The target was a CopC domain-containing protein: MRAKLLAIGTGIGLALAATGAMAHPKLTSAVPAADGAERAASPTKEIRLNFSEGVIAKFSGLELRDESGKSIATGTPAADPKDKKQLVVPLSTPLVAGKYRVIWHVVSEDTHRVKGEYTFTIGN

The starting minibinder: SNNMTLAEQAAELFALMFDNEEELPDEEWEETMRQLLQILREGEQAEGLSEEEKERRTDERILRVLRRYRRLIRRLAAEAQ

All structures and outcomes here were computed, so a stronger or weaker interaction means a predicted one, with no experiment behind it.

The first candidate, F18N in the binder's helix 1, underperformed the starting design in silico. F18 had rested against target H105, V107 and R113, and with asparagine there the binder could not be placed reliably. A small polar amide probably could not cover this patch of strand as the ring had. The starting design remained the current lead.

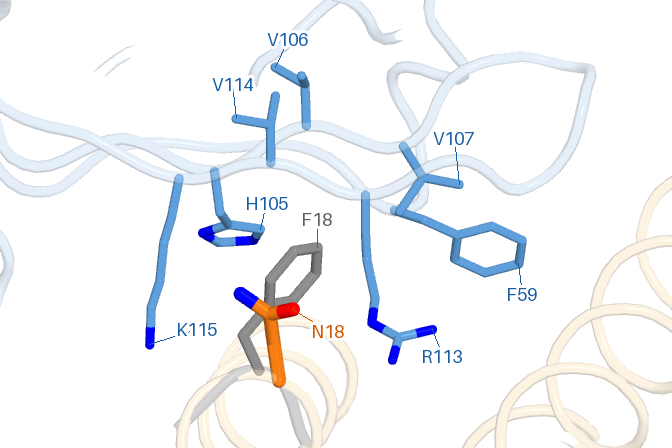
F18N overlaid on the earlier pose near target H105, V107 and R113, with the old side chain gray, the new one orange and target residues blue. Dashes in these pictures mark polar contacts in a single prediction; the discussion ignores those that don't recur across predictions.

F14N, a turn earlier in the same helix, made the modelled interaction stronger. F14 had leaned on target F59 and V107, whereas N14 sat against target H105 and hydrogen-bonded to it. The binder shifted, bringing its L13 and M17 onto target F59, and M17 onto V107 too, while its E21 and D26 lost their salt bridges to target R113. Neighbours apparently took over the hydrophobic job while the amide added a polar contact. This became the current lead.

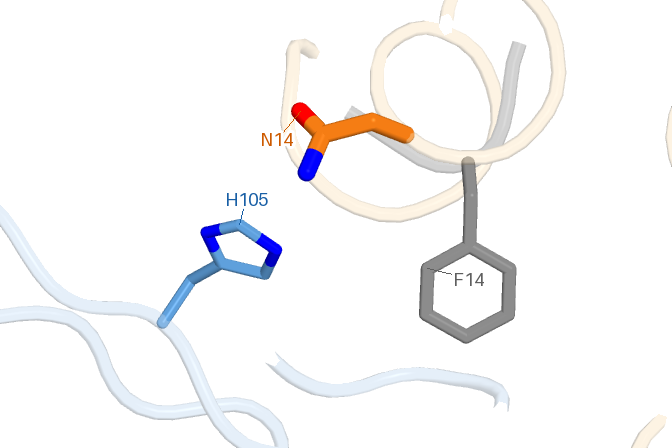
F14N beside target H105, with the old binder overlaid on the new pose.

With M33N+D59E, the modelled interaction got much weaker. Binder M33 in helix 2 had contacted target F59 and T111, and binder D59 in helix 3 had paired with target K58. No dependable pose emerged afterwards. Burying an amide against an aromatic ring could be costly, but this candidate did not separate the two mutations, and neither was kept.

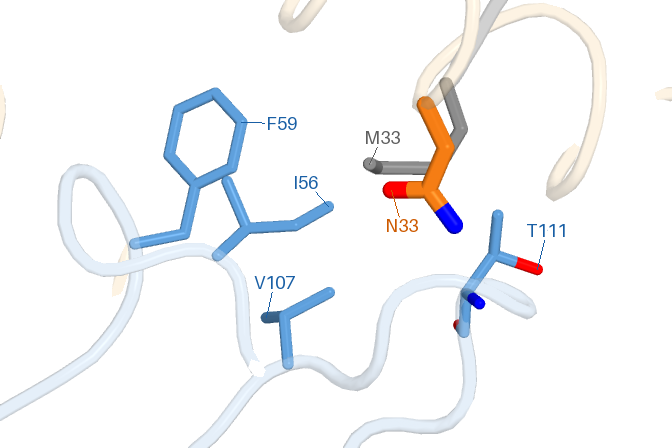
M33N overlaid on the earlier pose, with target I56, F59, V107 and T111.

L13I+A15R outperformed the current lead in silico and replaced it. In helix 1, I13 touched target F59 just as leucine had, and position 15 made no lasting target contact before or after. The contacts did not explain the gain, and it could not be assigned to either mutation.

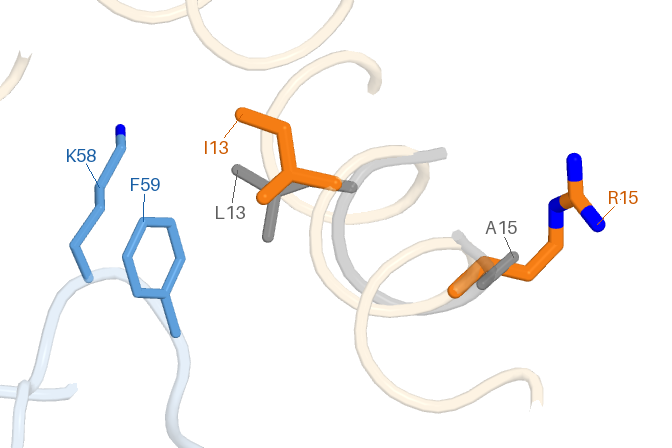
L13I+A15R with target K58 and F59.

Next came L37I in helix 2, which weakened the modelled interaction and was dropped. L37 had only grazed target I56, and isoleucine made fuller contact with it. However, binder F18 lost touch with target V106, V107 and K115. The local gain seems to have been outweighed by poorer seating of helix 1.

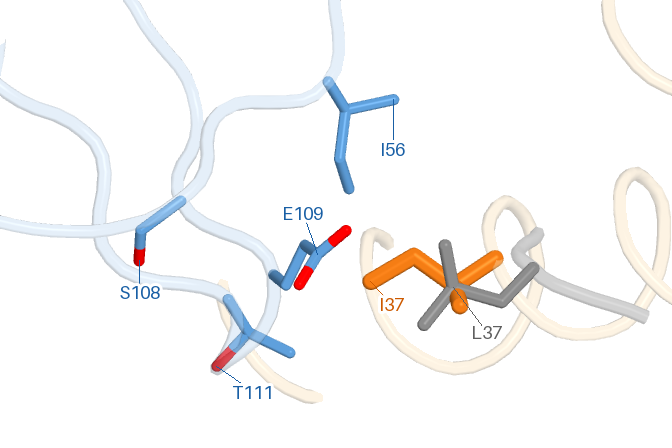
L37I with target I56, S108, E109 and T111.

A10S left the modelled interaction essentially unchanged. Neither alanine nor serine at this helix 1 position held a steady contact with the target, so the added hydroxyl presumably had little to act on. The current lead kept A10.

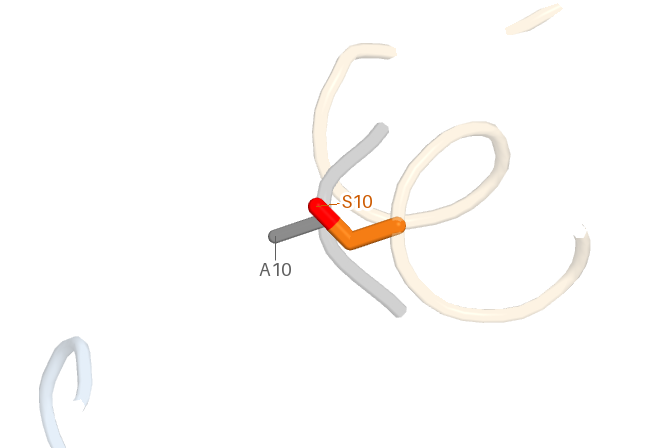
A10S, with no target residue near enough to show.

D59E, this time alone, underperformed in silico. Either acid on helix 3 formed a salt bridge with target K58, while binder F18 traded target V106 for target F59. Glutamate's extra methylene may have altered how the binder sat, a reminder that keeping a charge pair need not preserve its geometry. Aspartate stayed.

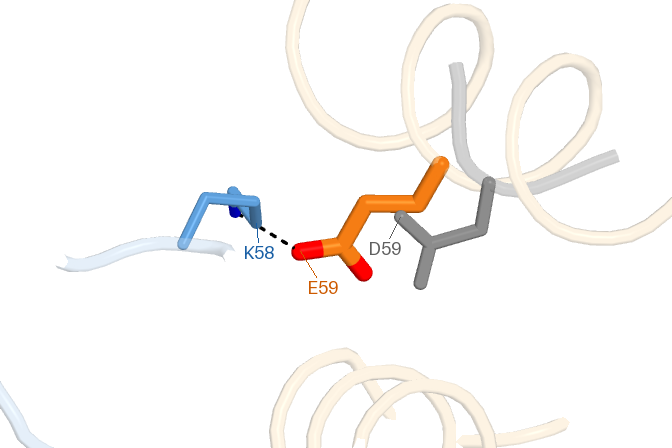
Binder D59E beside target K58.

F18V+L40P+D59E made the modelled interaction far weaker and was discarded. Binder F18 had spanned target H105, V106, V107, R113 and K115, binder L40 had lain against target K58 and F59, and binder D59 had bridged to K58. The variant had no trustworthy pose. Valine offers less surface than phenylalanine, and proline removes a backbone hydrogen-bond donor from helix 2, so either could have added to the penalty already seen for D59E.

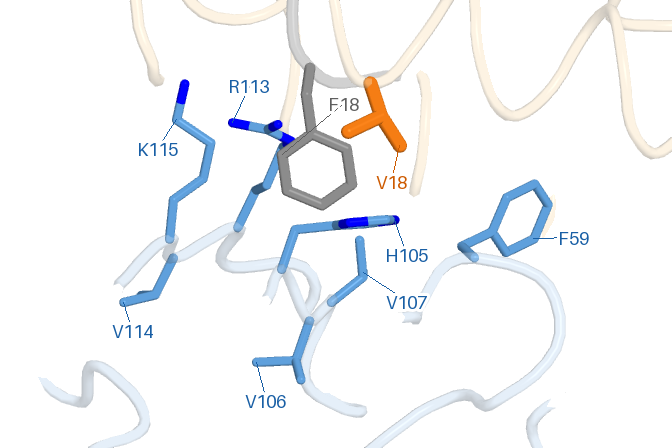
F18V with the target residues around it, including H105, V107, R113 and K115.

The M33I candidate underperformed the current lead in silico. Methionine had reached target F59 and T111. In a shifted pose, isoleucine kept T111 but met V107 in place of F59, and binder L37 settled onto target I56. A long, flexible side chain probably reached the F59 ring more easily than a shorter, β-branched one, and M33 was retained.

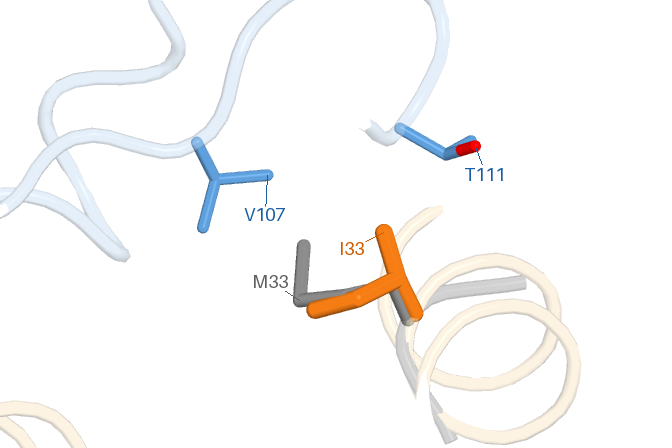
M33I with target V107 and T111, the old binder overlaid on the new pose.

After Q45E, the modelled interaction was much weaker. This helix 2 position had no persistent target contact as either residue, yet the pose moved. The added negative charge might have acted indirectly, but the contacts offered no explanation. The mutation was not kept.

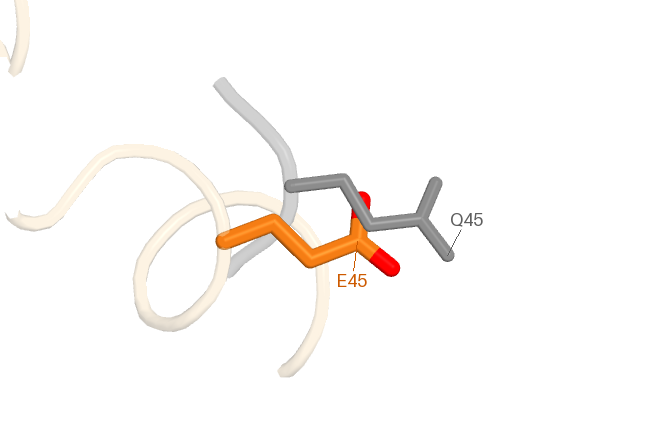
Q45E, with the old binder overlaid on the new pose and no target residue close enough to draw.

N14F, which restored the original residue, underperformed in silico. N14 had been resting on target H105, whereas the ring went to target F59. Binder I13 and M17 both lost F59, and M17 also lost a backbone hydrogen bond to target R113. New contacts from binder F18 to target V114 and K115, and a salt bridge from binder D26 to R113, did not compensate. Phenylalanine seemed to compete with its own neighbours for F59, and asparagine, now favored in both directions, stayed.

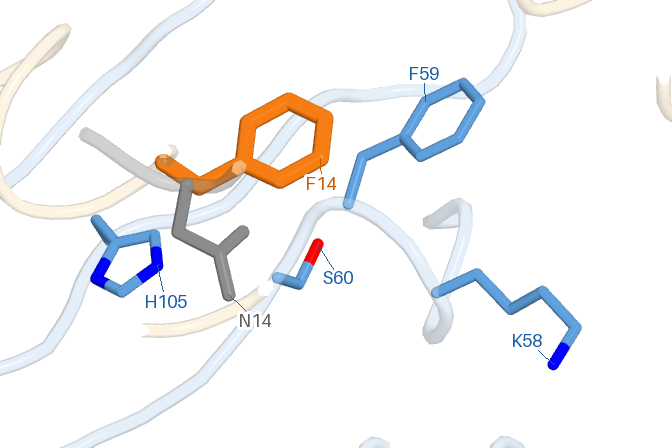
N14F with target K58, F59, S60 and H105.

I13Y+W29T+E30F underperformed by a wide margin in silico and was set aside. Binder I13 had touched target F59, while W29 in helix 2 had lain against target R113 and hydrogen-bonded to the backbone of target T111. Binder E30 had no stable contact. The variant could not be positioned with confidence. Losing tryptophan's broad ring was a plausible cause, though the other mutations could also have contributed.

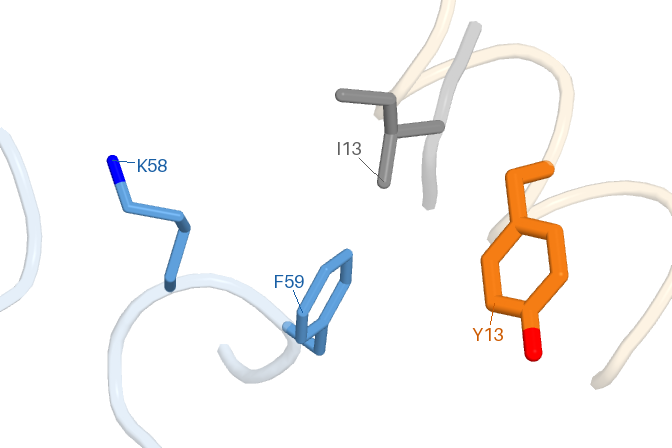
I13Y with target K58 and F59.

F18A+E21I+L72K strengthened the modelled interaction. In helix 1, A18 kept only target H105 from the ring's wide footprint. Meanwhile I21, where glutamate had been making no steady contact, pressed against target H105 and R113 and formed a backbone hydrogen bond with R113. Position 72 in helix 3 stayed off the interface.

The pose shifted as well. Binder N14 hydrogen-bonded to the backbone of target L62, binder E22 met target K115, and binder loop residue L24 gained a backbone hydrogen bond to R113. Binder M17 lost its own bond to R113, and binder I13 left target F59. Shrinking position 18 may have let I21 take over the strand surface, a replacement that the earlier mutations at 18 lacked, but no candidate isolated that effect. All three mutations entered the current lead.

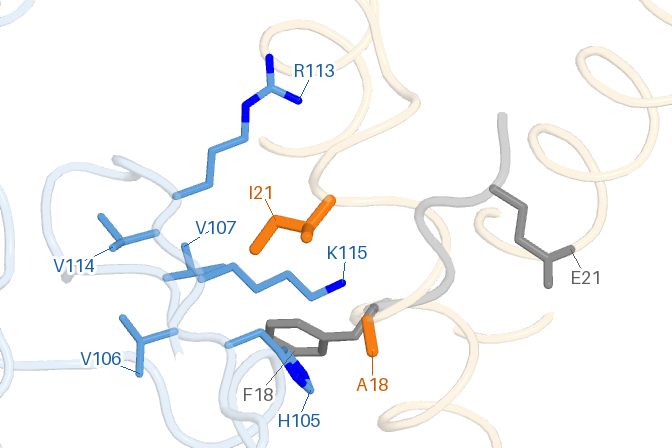
F18A and E21I near target H105, V107, R113 and K115, with the old binder overlaid on the new pose.

The modelled interaction weakened sharply with I21L+W29T+L36I, which was rejected. Binder I21 had engaged target H105 and R113, binder W29 had covered target V107 and R113 while bonding to the T111 backbone, and binder L36 had touched target F59. No reliable pose remained. Both candidates containing W29T had ended this way, which suggested a need for tryptophan without proving it.

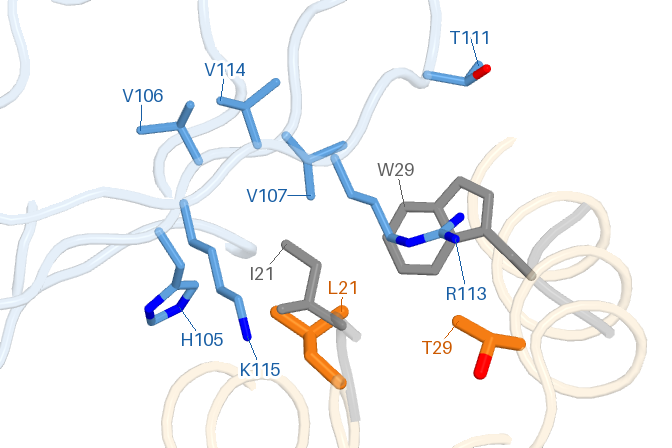
I21L and W29T with target residues including H105, V107, T111 and R113.

L36I by itself also underperformed heavily in silico. Both isomers contacted target F59 from helix 2, but the surroundings changed. Binder N14 moved its hydrogen bond from the backbone of target L62 to that of S60, binder M33 lost target V107, and binder E55 lost a salt bridge to target K58. Binder I13 and M17 gained target F59 and V107, respectively. Branching nearer the backbone probably disturbed the fit around F59, so the previous result could not simply be blamed on W29T. Leucine stayed.

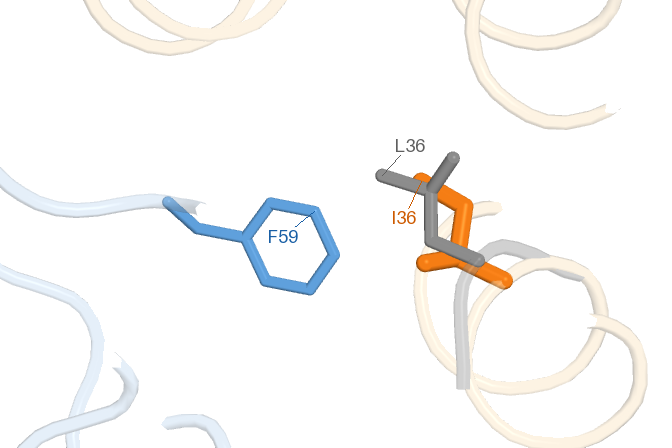
L36I beside target F59.

D19E+I21P gave a weaker modelled interaction and was not carried forward. Binder D19 had made no steady contact, and E19 merely brushed target R113. P21 lost isoleucine's contacts with target H105 and R113, including the backbone hydrogen bond. Binder E22 also left target K115, and binder L24 and D26 lost their bonds to R113. Proline, with its constrained backbone and missing amide hydrogen, was the likelier cause, though it was not tested alone.

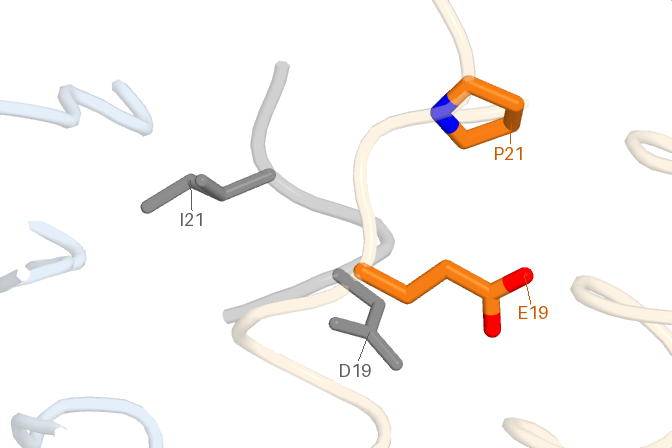
D19E+I21P, with the old binder overlaid on the new pose and no target residue within drawing range.

D19Y outperformed the current lead in silico and was kept. Neither residue at this helix 1 position made sustained contact with the target, but nearby binder I21 gained target V107. The benefit was presumably indirect, perhaps through a small adjustment at the end of the helix.

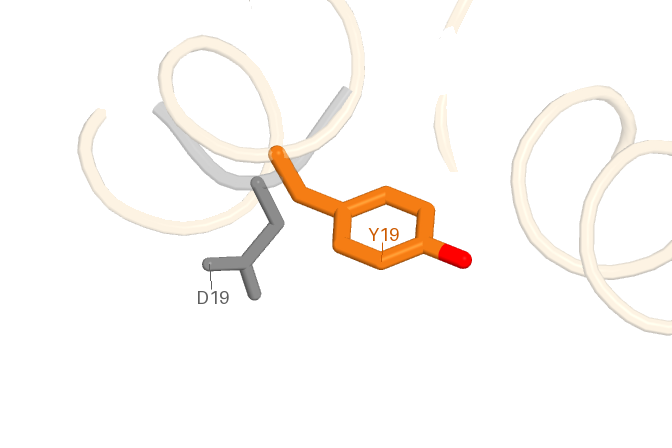
D19Y, with no target residue close enough to appear.

That candidate was the best overall, carrying L13I+F14N+A15R+F18A+D19Y+E21I+L72K. Its interface was predicted with confidence, and its modelled interaction was far stronger than the starting design's.

The final sequence: SNNMTLAEQAAEINRLMAYNIEELPDEEWEETMRQLLQILREGEQAEGLSEEEKERRTDERILRVLRRYRRKIRRLAAEAQ

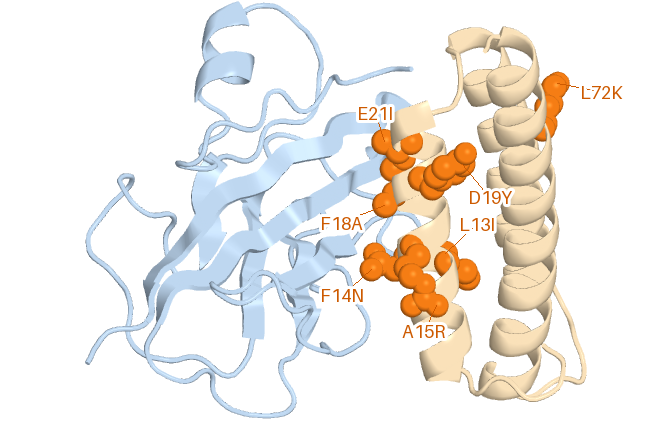
The whole final complex, with the target pale blue, the binder pale orange and side chains that differ from the start as orange spheres.

The predictions favored a binder that surrounded target F59 with aliphatic side chains, supplied by M17, M33, L36, L40 and I62. Shape mattered along with hydrophobicity: methionine at 33 and leucine at 36 and 37 all did better than isoleucine, most markedly at 36.

Along the target's strands, the predictions favored asparagine over phenylalanine at binder position 14, where the amide hydrogen-bonded to target H105 and the L62 backbone. They also favored, as a combination, a small residue at binder position 18 and isoleucine at 21, which reached target H105, V107, R113 and K115. Binder W29 covered V107 and R113 and bonded to the backbone of target T111, while binder I21 and L24 made backbone hydrogen bonds to R113.

Around this core, the favored design met the target's basic residues with acids: binder E22 with K115, D26 with R113, and E55 and D59 with K58, with aspartate preferred to glutamate at 59. The predictions argued against a polar replacement for binder F18 with nothing to take over its surface, and against Q45E despite its lack of contacts. Less certainly, since they appeared only in combinations, prolines at 21 or 40, asparagine at 33 and loss of W29 also looked worth avoiding.